Mutating a minibinder against a putative signal transducing protein from Paludibacter

Target sequence: MQNKEHAVEAYAGTLWEAQLIQSLLENAEIESYLVNALLNAYAFNPSIAGNVKVMISSNDVDQATIIINDYYTNKQKEDTMG

Starting binder, 75 residues: SELSKLLSPEEKEQITRNFMPEMADATSGLAILIRMVAEKAPKASEKQKRRDIRMIAKYIQLFINRAIEVYDVLN

This is the structural model for those sequences.
């Protein structure tokens, strides 16, 4: 069993993919917040901005993993059909 | 805009170069989101359907807001 609730990283990558994953998590009633999103939105050099991260509660990791895996499965369908 | 006055020509050029790849990511994401919602719709409750529609609408608003921001920065 987990000892204490803490924040964990569910995703790191582009601003728009991070926003999409956050939308899916929030739609499933999983609270999340973005790290580094503002710098990414206004950075003129993406190399300096770094990744945008989606942070969730450690209590939500199992459910979030299912949701994110479902997203990647659907993303793979788009690439195959595309 | 006031932000446009603060940016060099090089900075504006970088924003222009980044815009198309950024919007391609956003468009691909929207397509995936719509597919995921459509696949779940036959088994979704009415409450979940409303949440799904609202989610898509919010994501579309992010597109619009970003396009406006880029236009303001460049002009």
């Amino acid at each position: 069993m987990q000892n204490k609730e803490h924040a964990v990283e569910a995703y790191a990558g582009t601003l728009w993919e991070a926003q999409l994953i956050q939308s899916l998590l929030e739609n499933a009633e999983i609270e999340s917040y973005l790290v580094n999103a503002l710098l990414n939105a206004y950075a003129f050099n993406p190399s300096i901005a770094g990744n945008v991260k989606v942070m969730i509660s450690s209590n939500d990791v199992d459910q979030a993993t299912i949701i994110i895996n479902d997203y990647y499965t659907n993303k793979q369908k788009e690439d195959t059909m595309g | 805009s006031e932000l446009s006055k603060l940016l060099s020509p090089e900075e504006k050029e970088q924003i222009t170069r980044n815009f198309m790849p950024e919007m391609a990511d956003a468009t691909s994401g929207l397509a995936i989101l719509i597919r995921m919602v459509a696949e779940k719709a036959p088994k979704a409750s009415e409450k979940q359907k409303r949440r799904d529609i609202r989610m898509i609408a919010k994501y579309i608003q992010l597109f619009i807001n970003r396009a406006i921001e880029v236009y303001d920065v460049l002009n």

All structures and binding outcomes here are computed predictions, and none comes from a lab measurement.

1. Against the target, D52R makes for a much worse predicted binder. In the starting design, our parent, D52 on helix 3 hydrogen-bonds to target N27. Arginine is longer and oppositely charged, so it may not fit that bond. The mutant has no reliable pose to check, and is dropped.

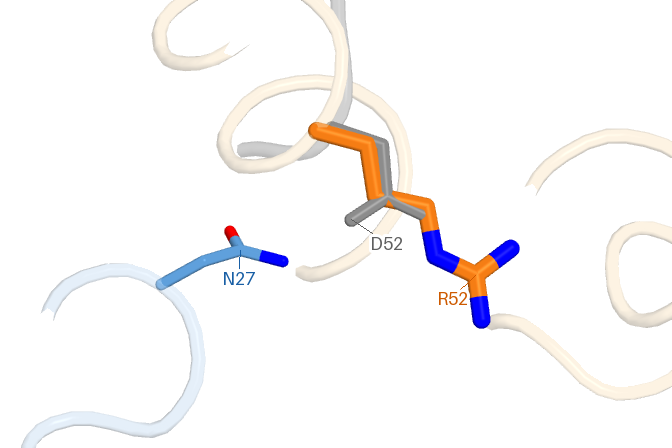
D52R overlaid on the parent's pose near target N27, with the old side chain gray, the new one orange and target residues blue. These views use one predicted model apiece and draw its polar contacts as dashes; a bond that most other predictions lack is treated as absent in the text.

2. With E22R and K58I, predicted binding deteriorates sharply relative to the parent. E22 on helix 2 lies against target W16 and hydrogen-bonds to it, while K58 on helix 3 only grazes target E26. Losing the W16 bond is a plausible cause, but the mutant cannot be placed confidently and neither mutation is isolated.

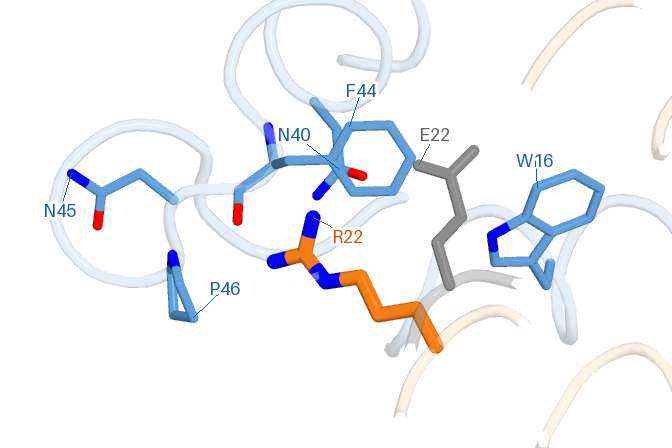
E22R with target W16, N40, F44, N45 and P46.

3. N18Y with E39L, both on helix 2, is expected to impair binding. Where N18 brushes target A43, tyrosine packs against target F44 and P46, but leucine cannot keep E39's salt bridge to target K77. Binder R66 gains contact with F44, binder L7 and E11 lose it, and binder M23 leaves target W16. Either mutation could be responsible, and neither is kept.

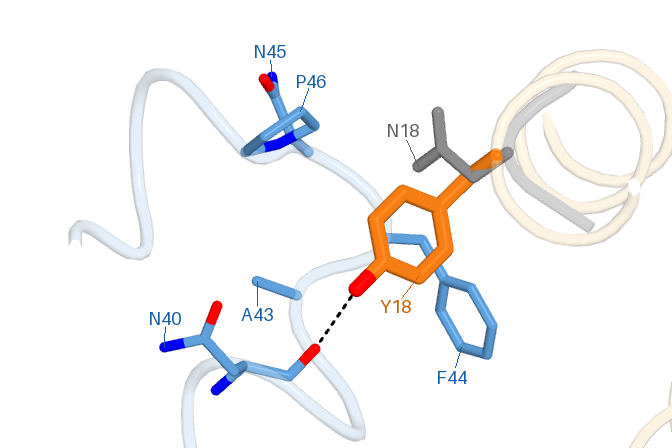
N18Y beside target A43, F44 and P46.

4. Put simply, E69D is predicted to leave the binder sticking about as before. Either acid on helix 3 makes only glancing contact with target Y42, so shortening the side chain presumably gives up little. The parent stays.

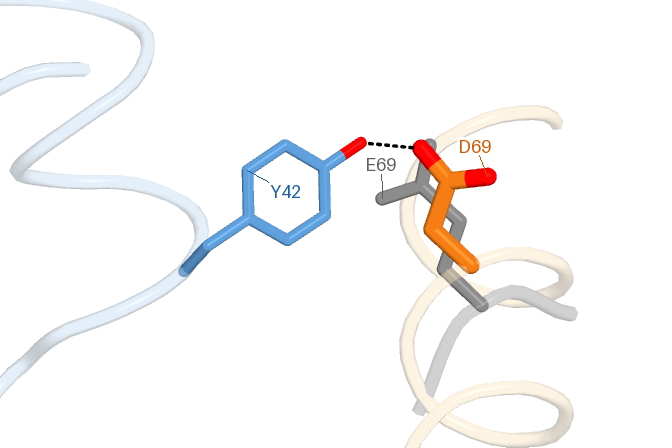
E69D next to target Y42.

5. R51F, on helix 3, strongly disfavors binding in the prediction. R51 hydrogen-bonds to the backbone of target N27 and rests against target E29. Phenylalanine has no polar group to offer either one, which may be why no dependable pose emerges.

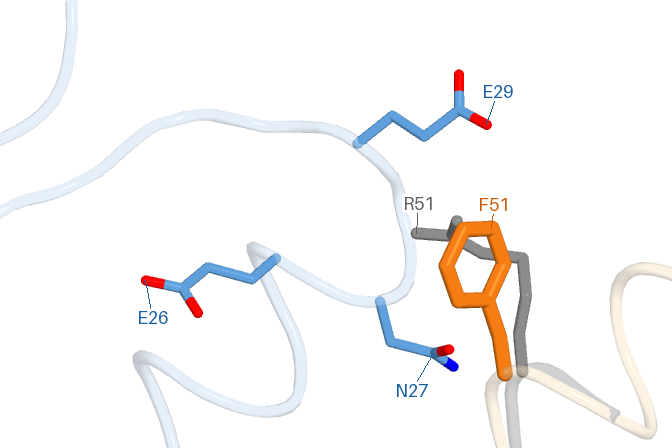
R51F overlaid on the parent's pose near target E26, N27 and E29.

6. The outcome of L7M with M36Q is a large predicted loss of binding. Loop residue L7 contacts target F44, and M36 on helix 2 nestles among target L24, D70, Y71 and N74. A polar amide may suit M36's partly greasy site poorly, but with paired mutations and an uncertain pose, that is a guess.

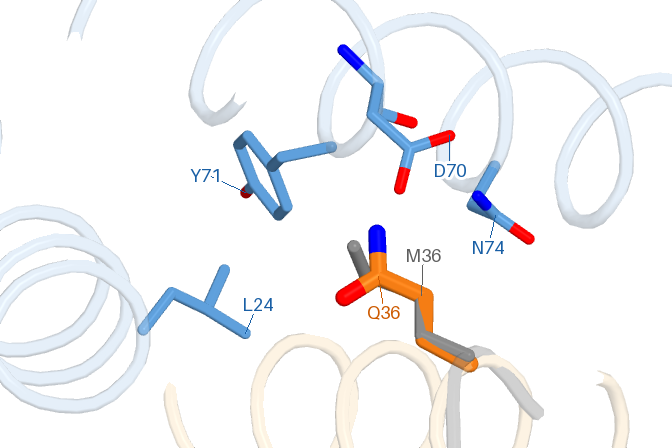
M36Q overlaid on the parent's pose among target L24, D70, Y71 and N74.

7. I15Y makes for a worse predicted binder. Both side chains pack against target F44 from helix 2. Binder N18 gains a hydrogen bond to the F44 backbone, while binder M23 loses target W16. The bulkier ring may shift the helix at the expense of W16 packing, so I15 stays.

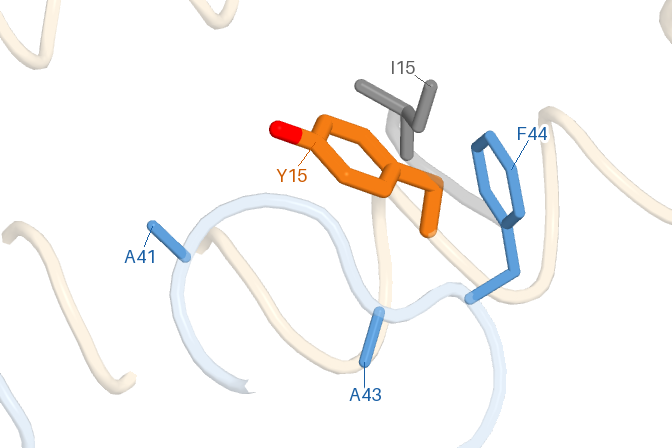
I15Y beside target A41, A43 and F44.

8. With E39Y alone, predicted binding deteriorates. The salt bridge to target K77 gives way to a faint touch from the uncharged ring. This suggests the position prefers a negative charge, which also fits the E39L result in mutant 3.

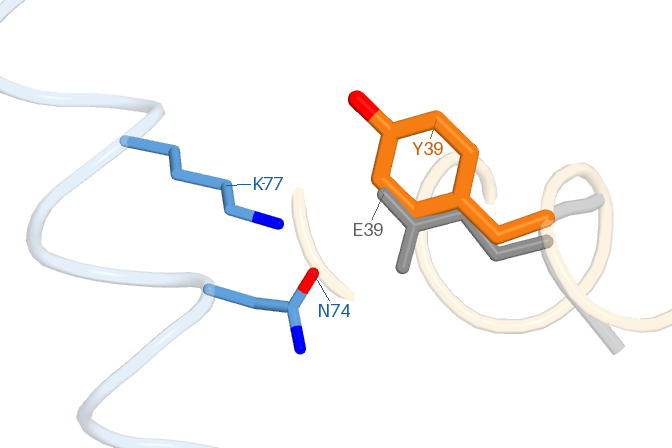
E39Y near target N74 and K77.

9. D25E with V73L is predicted to improve binding. On helix 2, D25 hardly reaches target T14 and W16. Glutamate, one carbon longer, packs against both and hydrogen-bonds to T14. Position 73 on helix 3 has no stable target contact with either residue, though nearby binder E69 now leans on target Y42. The contacts point to D25E without isolating it, and both mutations enter the new parent.

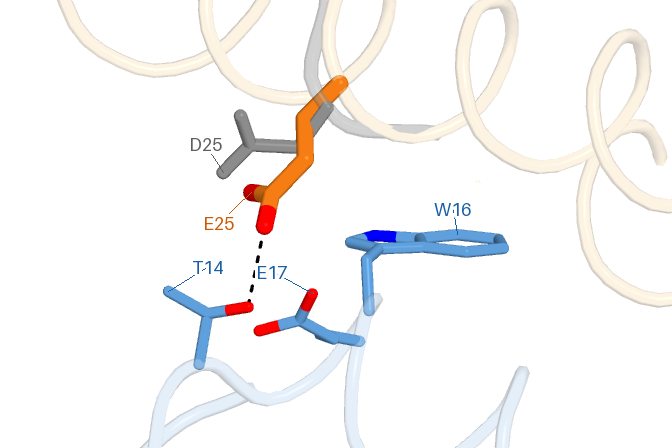
D25E with target T14, W16 and E17.

10. G29L is predicted to make the binder stick more tightly. Glycine on helix 2 scarcely meets target L20, whereas leucine packs against target W16, E17 and L20, apparently filling a gap over a hydrophobic surface. Binder Y59 also gains a hydrogen bond to the W16 backbone and contact with target Q19. This mutant becomes the parent.

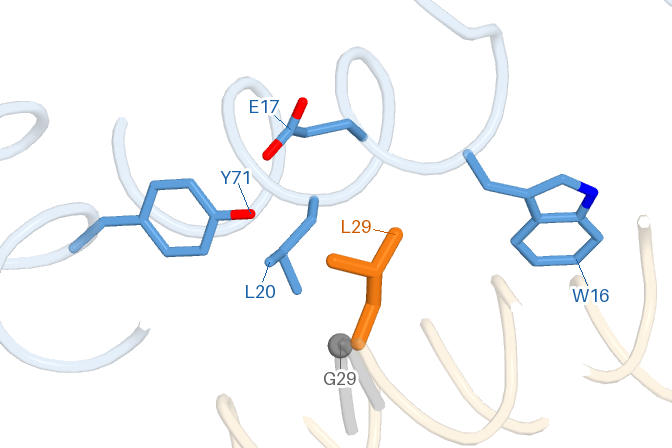
G29L among target W16, E17, L20 and Y71.

11. R35F with the reversion L73V has a roughly neutral influence on predicted binding. R35 on helix 2 salt-bridges target E78 and hydrogen-bonds to the backbone of target N74, while phenylalanine only skims N74 and K77. L73, which in this parent packs against target Y42, loses that contact as valine. The contacts don't explain why these losses cost so little. The parent stays.

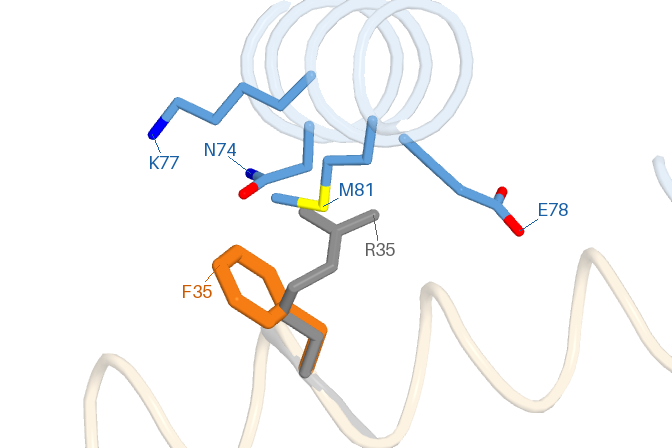
R35F near target N74, K77, E78 and M81.

12. The outcome of Y59F is no real change in predicted binding. On helix 3, the ring still covers target W16, Q19 and L20, but the hydrogen bond to the W16 backbone goes with the hydroxyl. Packing seems to be what counts here. Binder E39 also loses its bridge to target K77, so that pairing is apparently not always essential. Y59 is retained.

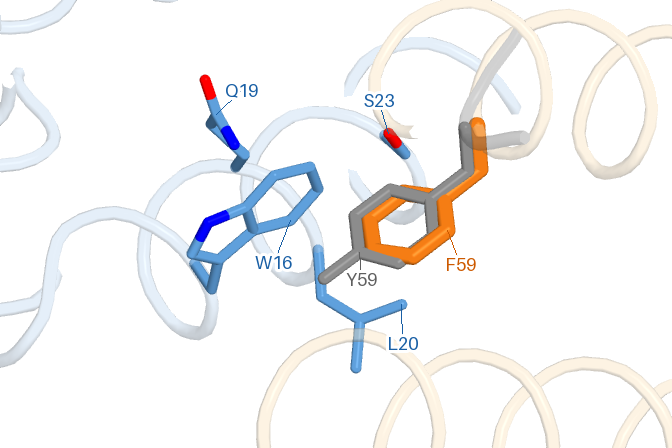
Y59F against target W16, Q19, L20 and S23.

13. A31T makes for an essentially unchanged binder in the model. Alanine on helix 2 has no lasting target contact, and threonine just grazes target E78. The position looks too peripheral for this small change to matter, and A31 stays.

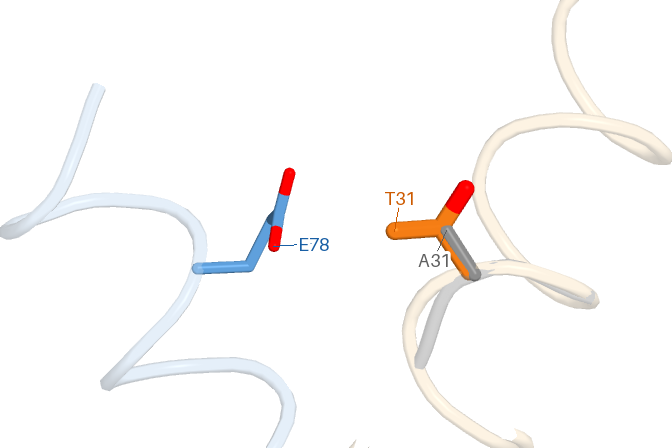
A31T near target E78.

14. With E69K, predicted binding persists about unchanged. In this parent, E69 packs against target Y42 and hydrogen-bonds to it, and lysine does both too. A tyrosine hydroxyl can donate or accept a hydrogen bond, which may explain why either charge works. E69 is kept.

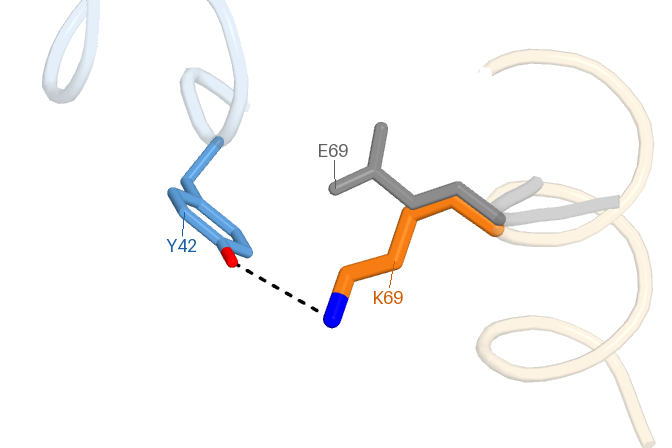
E69K next to target Y42.

15. R51Y is expected to make little difference to binding. Arginine's hydrogen bond to the target N27 backbone and its present salt bridge to target E29 give way to tyrosine packing against E29 and hydrogen-bonding to it. Set beside R51F, this suggests the site needs a hydrogen-bond donor more than a charge, although the two parents differ. R51 stays.

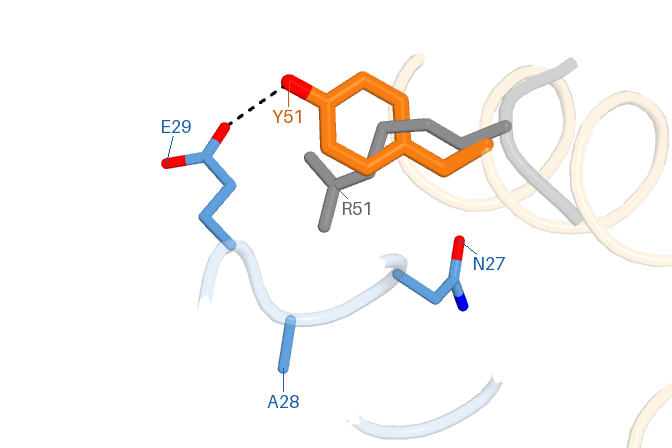
R51Y beside target N27, A28 and E29.

16. L29N is expected to make the binder stick less tightly. Asparagine keeps contact with target L20 and hydrogen-bonds to the backbone of target W16, but gives up leucine's packing against W16 and E17. As with glycine, the likely shortfall is hydrophobic bulk, so leucine stays.

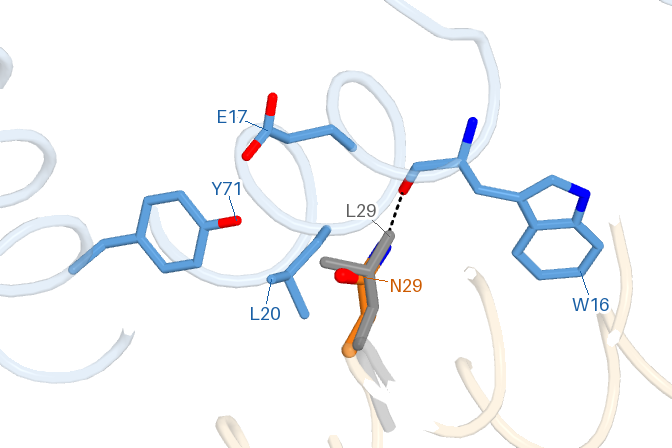
L29N among target W16, E17, L20 and Y71.

17. I32E with E39Y, both on helix 2, disfavors binding in the prediction. I32 packs against target Y71, K75 and E78, which glutamate only brushes, and Y39 again forfeits the bridge to target K77. Binder L33 and M36 also lose target L20 and L24, respectively. E39Y already hurts alone in mutant 8, so I32E's share is unclear. Both are dropped.

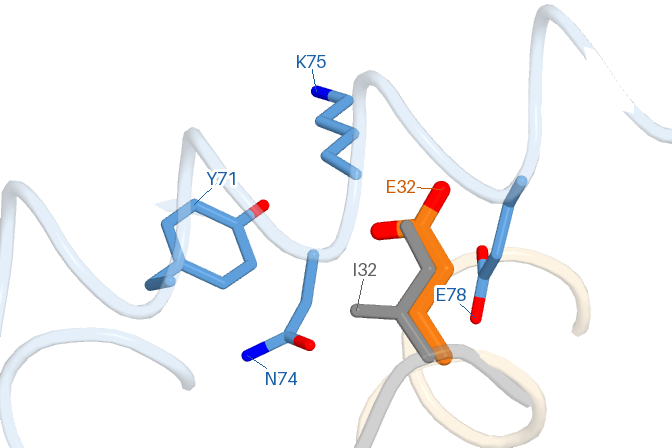
I32E near target Y71, N74, K75 and E78.

18. The outcome of N18Q with E69K is no real change in predicted binding. Glutamine packs against target F44 and P46, where N18 only skims target A43, and K69 stays on target Y42 without the hydrogen bond. Binder R66, V70 and L73 also gain contact with F44. Extra packing on this loop seems to buy little, and the parent stands.

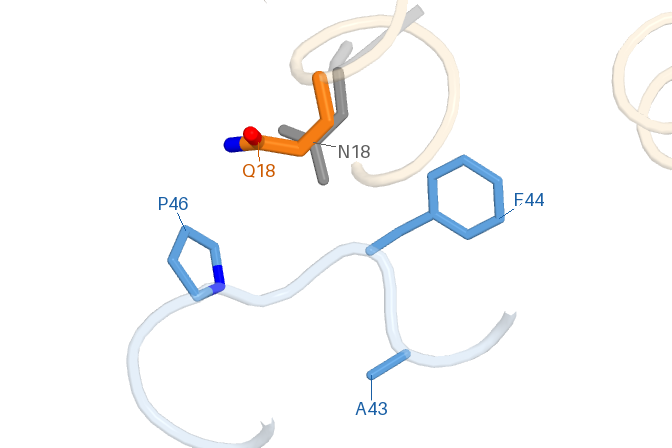
N18Q beside target A43, F44 and P46.

The best design overall is mutant 10, carrying D25E, G29L and V73L. It has a confidently modelled interface and is predicted to bind far better than the starting design.

Final sequence: SELSKLLSPEEKEQITRNFMPEMAEATSLLAILIRMVAEKAPKASEKQKRRDIRMIAKYIQLFINRAIEVYDLLN

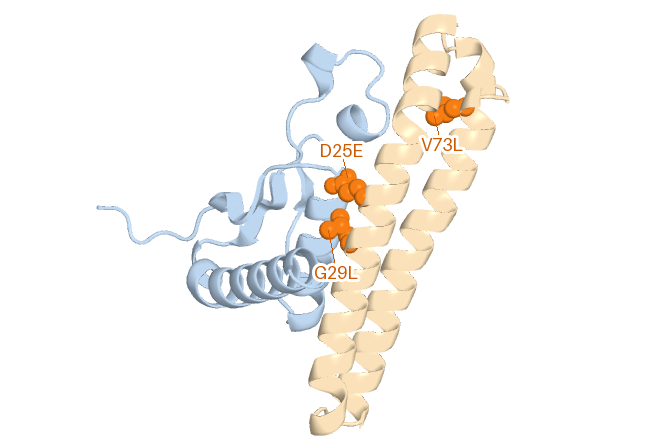
The final complex, with the target pale blue, the binder pale orange and side chains that differ from the start as orange spheres.

For this target, the predictions favor hydrophobic coverage of the helix bearing W16 and L20. The clearest evidence is binder position 29, where leucine beats both glycine and asparagine, supported by an aromatic ring at 59, either tyrosine or phenylalanine. Binder M36 and I32 extend the packing toward target L24 and Y71, and polar replacements there fare poorly, though only in paired mutations.

Around this patch, the predictions favor polar partners: aspartate at binder 52 for target N27, a hydrogen-bond donor at 51 near target E29, and glutamate at 39 for target K77. Glutamates at binder 22 and 25, bonding to target W16 and T14, also look useful, though neither is tested alone. Binder positions 31 and 69 tolerate the changes tried. Avoid arginine at 52, phenylalanine at 51, tyrosine at 15 or 39, and adding bulk around the target's F44 loop at the expense of contact with W16.